Nanobody variants against a Rotaria phosphatase domain

Our target is the Swiss Army Knife protein DSP-PTPase phosphatase domain-containing protein from Rotaria.

Here is its sequence, possibly a single domain: MNNYININVVHDSMPPYFSWIEDGVLAASAQPFHHSHMQYLRSHRIHLIVNIGIDTPPYSNVFKYVCFSIAEHCCPTFEQIIDFINLVSSARDHGEPILIQSIRGQGTLAIFIACYLAVRWTCSAEVAINSLIKIRPASFDNDIQKNNVKHFVTYWHKCHTQLNV

Here is the starting nanobody, numbered sequentially rather than by an antibody scheme: QVQLQESGGGLVQPGGSLRLSCAASGFSIRNHPMSWVRQAPGEGREWVSFILPATGSAYYADSVKGRFTIARDNVKNTLYLLMDSLKSDDTAVYYCAKDAFFSYQRYGGYWGQGTQVTVSS

Every structure and outcome here is computed, not measured.

We begin with the binder's G109, in CDR3, which only grazes target H94. Consider G109L, which is predicted to leave binding about where it is. Leucine rests against H94, and binder F101 gains contacts, but binder D99 loses its backbone hydrogen bond to target S90. Gains and losses may cancel, and the starting sequence remains the working design.

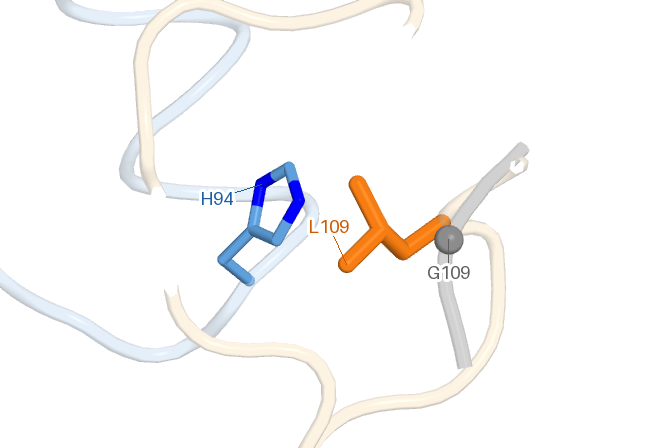
G109L beside target H94, with the old side chain gray, the new one orange and the target blue. In every panel, a dashed line is a polar contact in that particular model; the text follows the consensus of the predictions, so the two can differ.

The next candidate pairs A100N with F101V in CDR3. A100 has no lasting contact, while F101 lies against target L48, L87 and S90. If the binder takes on both edits, its predicted engagement is enhanced. N100 now meets target H94, and V101 makes a backbone hydrogen bond to target K64. The smaller valine may let the loop settle differently, though we cannot credit either edit alone. We carry both forward.

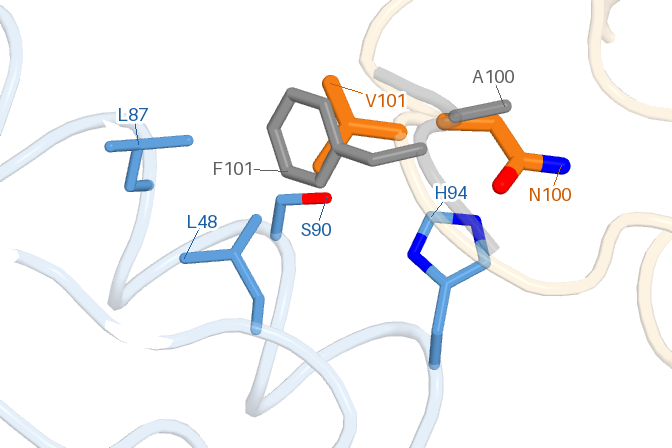
F101V and A100N with target L48, L87, S90 and H94.

Now take P53S with N100R. P53, in CDR2, brushes target D83 and N86, and N100 rests on target H94. If you make these edits, predicted binding goes down sharply. No reliable bound arrangement emerges, so there are no contacts to explain why. Losing proline might loosen CDR2, or arginine might crowd H94. We keep neither.

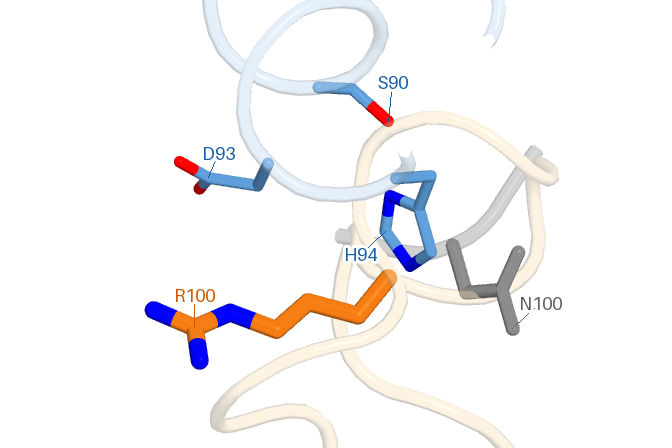
N100R, overlaid on the working design's pose, with target S90, D93 and H94.

Next, the change is A54S with D99N. A54, in CDR2, sits against target E79 and I82, with a backbone hydrogen bond to D83, while D99 has its backbone bond to target S90. The modelled hold on the target? Much looser. The complex is too uncertain to inspect, and this pair cannot separate the added hydroxyl from the lost charge. The working design stands.

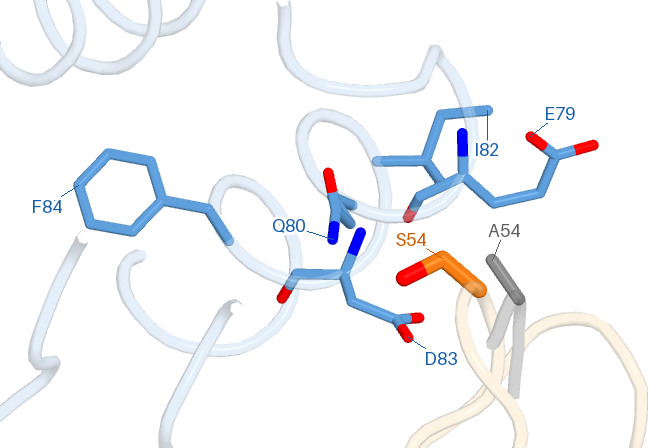
A54S, overlaid on the working design's pose, with target E79, Q80, I82, D83 and F84.

Q105S shortens a CDR3 residue that has no consistent target contact. With this edit on the binder, predicted binding is up against the working design. Serine only skims target H94, but binder V101 now reaches target L87, so the benefit may come indirectly through the loop's shape. We keep S105.

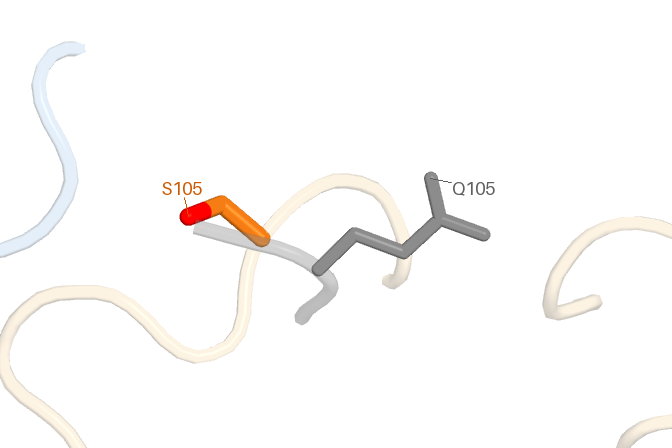
Q105S, with no target residue near enough to draw.

N100 currently touches target H94, and V101 touches target L87 while bonding to K64. Consider N100S with V101F, which is predicted to worsen binding greatly. The binder shifts: serine scarcely reaches H94, and phenylalanine meets target L48 without the K64 bond. Binder F50 also loses target K64, and binder F102 loses target S90. The larger ring may displace the loop, though serine could contribute. We drop both.

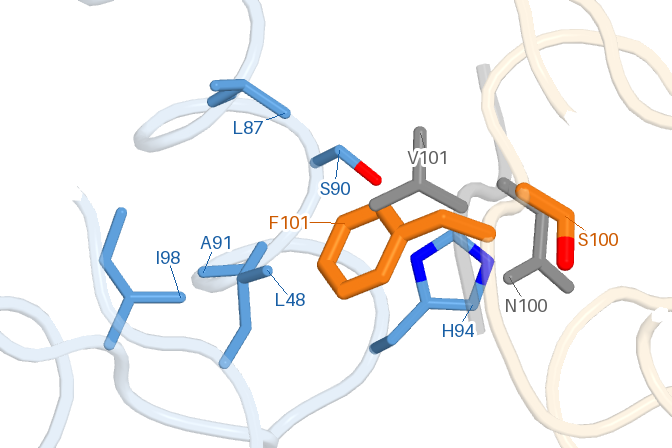
V101F and N100S with target L48, L87, S90, A91, H94 and I98.

Another candidate combines L52N and N100Y. L52, in CDR2, leans on target D83 and L87, and N100 on target H94. If the binder takes on this pair, its engagement is expected to be severely impaired. It finds no dependable placement. Polar asparagine may be a poor partner for L87, or tyrosine too bulky beside H94. Neither goes forward.

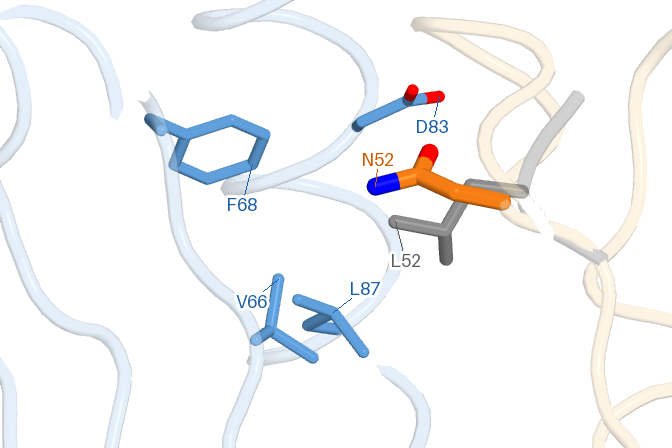
L52N, overlaid on the working design's pose, with target V66, F68, D83 and L87.

Now we have A54G, N100A and V101F together. On the target, A54 contacts E79, I82 and D83, N100 contacts H94, and V101 contacts K64 and L87. If you make all three edits, computed binding falls a long way. There is no trustworthy structure to read. The candidate reverses the helpful pair at 100 and 101 and removes a packing methyl group at 54, and either could matter. We set it aside.

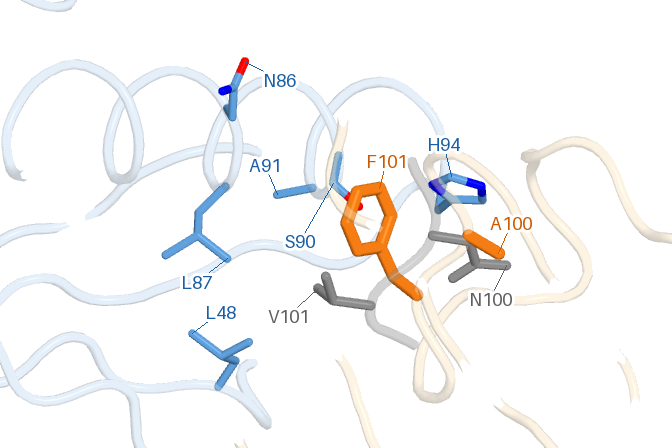
V101F and N100A, overlaid on the working design's pose, with target L48, N86, L87, S90, A91 and H94.

This time the change is A54S alone, adding a hydroxyl where alanine meets target E79, I82 and D83. The predicted hold? Far looser. No convincing complex forms in the model. Perhaps the hydroxyl is costly to bury against this helix. Serine alone could therefore account for the earlier result with D99N, whose own effect stays unknown. We retain alanine.

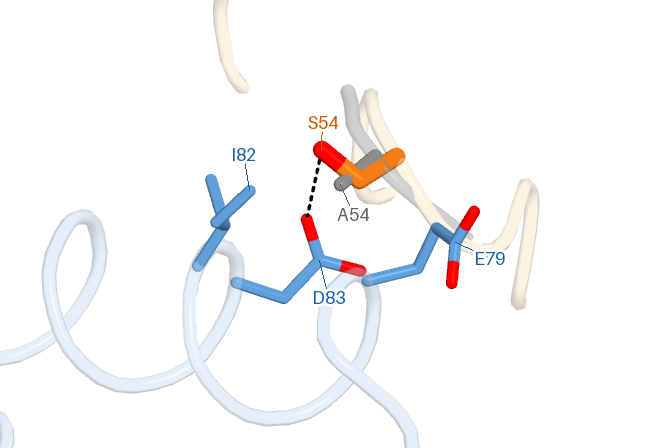
A54S with target E79, I82 and D83.

Next come V101I and Y107H, both in CDR3. V101 contacts target K64 and L87, while Y107 just brushes target H94. With these on the binder, predicted binding is roughly flat against the working design. Isoleucine preserves valine's contacts and adds target L48, and histidine makes no lasting contact. Position 101 seems to accept a slightly larger branched side chain, but the working design stays unchanged.

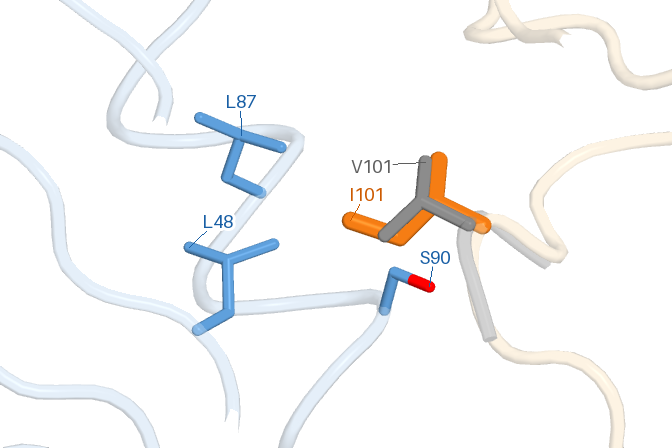
V101I with target L48, L87 and S90.

Recall that A54 lies on the target helix around D83, V101 meets target K64 and L87, and Y107 skims target H94. Consider A54S, V101F and Y107D, which together are predicted to weaken binding greatly. Serine keeps alanine's contacts and even adds a hydrogen bond to D83, while aspartate has no steady partner. Phenylalanine covers target L48, L87 and S90 but lacks the K64 bond, and binder F102 loses target S90 and A91. The neighbouring rings may compete for space, although A54S is damaging by itself. We discard all three.

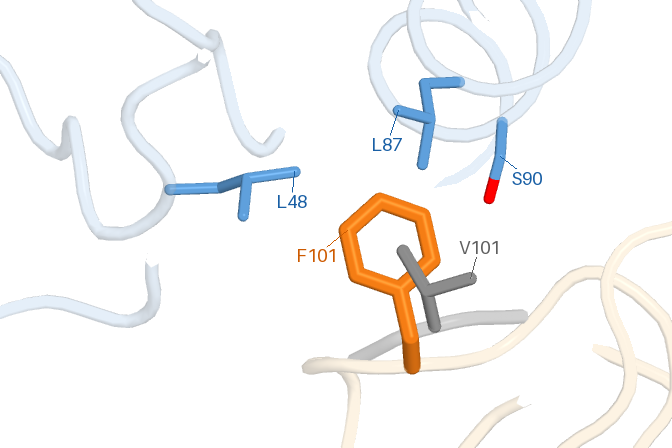
V101F with target L48, L87 and S90.

Now look at P33N with Y107T. P33, in CDR1, rests on target N86, and Y107 lightly touches target H94. If the binder takes on these edits, its modelled engagement is essentially preserved. Asparagine makes only glancing contact with target N86, L87 and S90, as threonine does with H94. Neither original side chain appears essential, but we carry nothing forward.

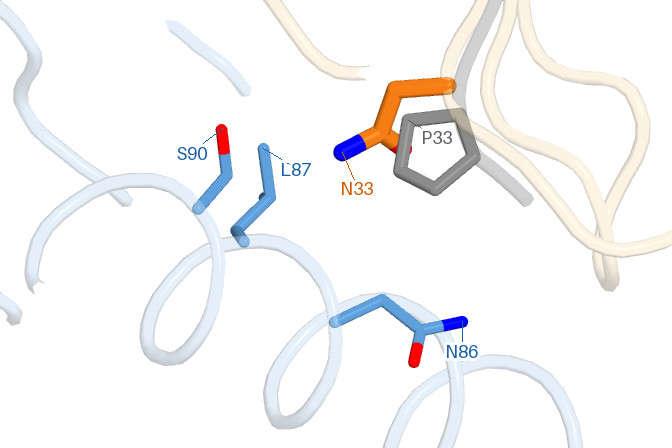
P33N with target N86, L87 and S90.

The next pair is T55Y and D99L. T55, in CDR2, nestles against target E79, Q80 and D83, with backbone and side-chain hydrogen bonds to D83. D99 bonds to target S90. If you make these edits, predicted binding drops steeply. The binder's position is left unresolved. Tyrosine probably cannot reproduce threonine's short reach to D83, though leucine may share the blame. We keep T55 and D99.

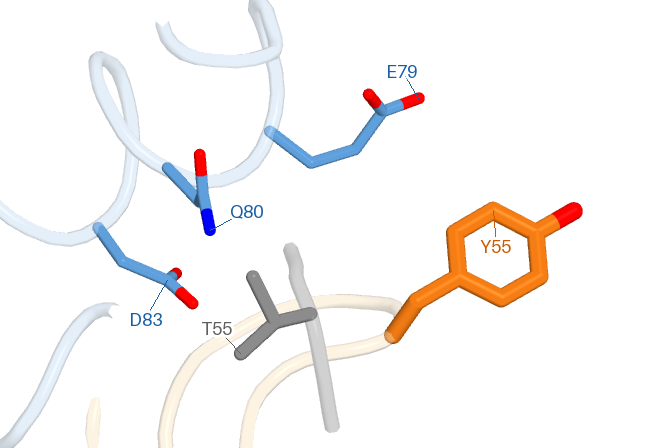
T55Y, overlaid on the working design's pose, with target E79, Q80 and D83.

Here the change is F102R with Y107R. F102 sits among target L48, S90, A91, H94, E96 and I98, while Y107 hardly reaches H94. The expected hold? Much looser. No credible bound structure results. Putting a charge into the largely nonpolar seat of F102 is a plausible cause, but the edits are not separated. Both are left behind.

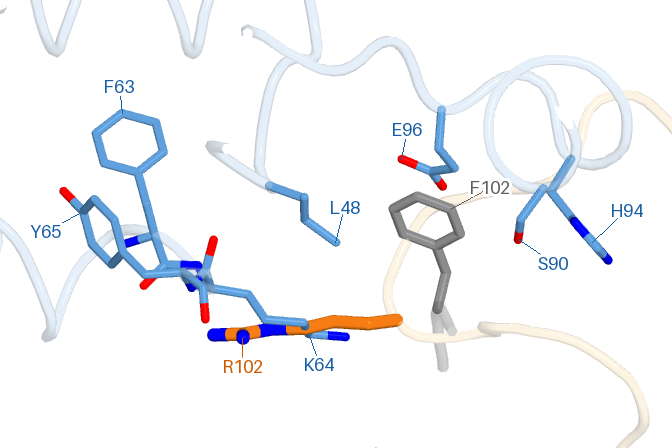
F102R, overlaid on the working design's pose, with target residues including L48, S90, H94 and E96.

Now take N31D, P33I and N100D. In CDR1, N31 grazes target N86 and P33 rests on it, while N100 meets target H94. With these three on the binder, predicted binding is up against the working design. Isoleucine reaches target L87 as well as N86, and both aspartates keep their predecessors' contacts. Extra nonpolar packing may help, as may negative charge near H94, but we cannot divide the credit. We keep all three.

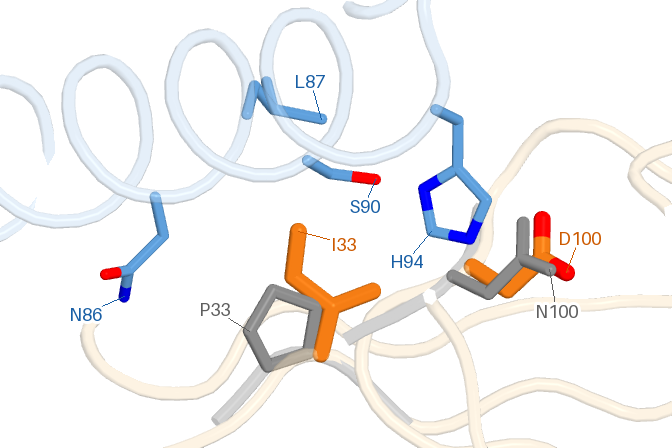
N100D and P33I with target N86, L87, S90 and H94.

That candidate is the best of the series. It carries N31D, P33I, A100D, F101V and Q105S relative to the start, and is predicted to bind far better.

Its sequence is: QVQLQESGGGLVQPGGSLRLSCAASGFSIRDHIMSWVRQAPGEGREWVSFILPATGSAYYADSVKGRFTIARDNVKNTLYLLMDSLKSDDTAVYYCAKDDVFSYSRYGGYWGQGTQVTVSS

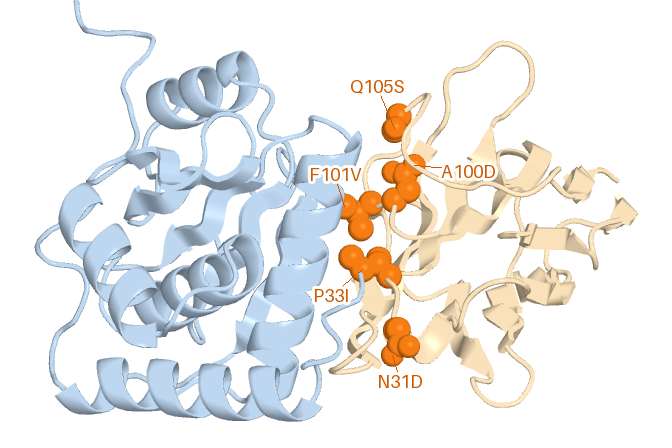
The whole final complex, with the target pale blue, the binder pale orange and side chains that differ from the start as orange spheres.

So what does this target want? Along its helix from E79 to L87, the predictions favor a CDR2 with nonpolar leucine at 52, small alanine at 54 and threonine at 55 bonding to target D83, joined by isoleucine at 33 in CDR1. The binder's framework aromatics W47, F50 and Y59, never varied here, cover the target strand from K64 to C67.

In CDR3, they favor valine or isoleucine at 101, with its backbone bond to target K64, and phenylalanine at 102 against target L48, A91 and I98. The best designs also keep D99 bonded to target S90, asparagine or aspartate at 100 beside target H94, and a small serine at 105.

The clearest thing to avoid is serine at binder position 54. With less certainty, because these edits come in combinations, the predictions also discourage a polar residue at 52, bulky ones at 55 or 100, phenylalanine at 101 and arginine at 102.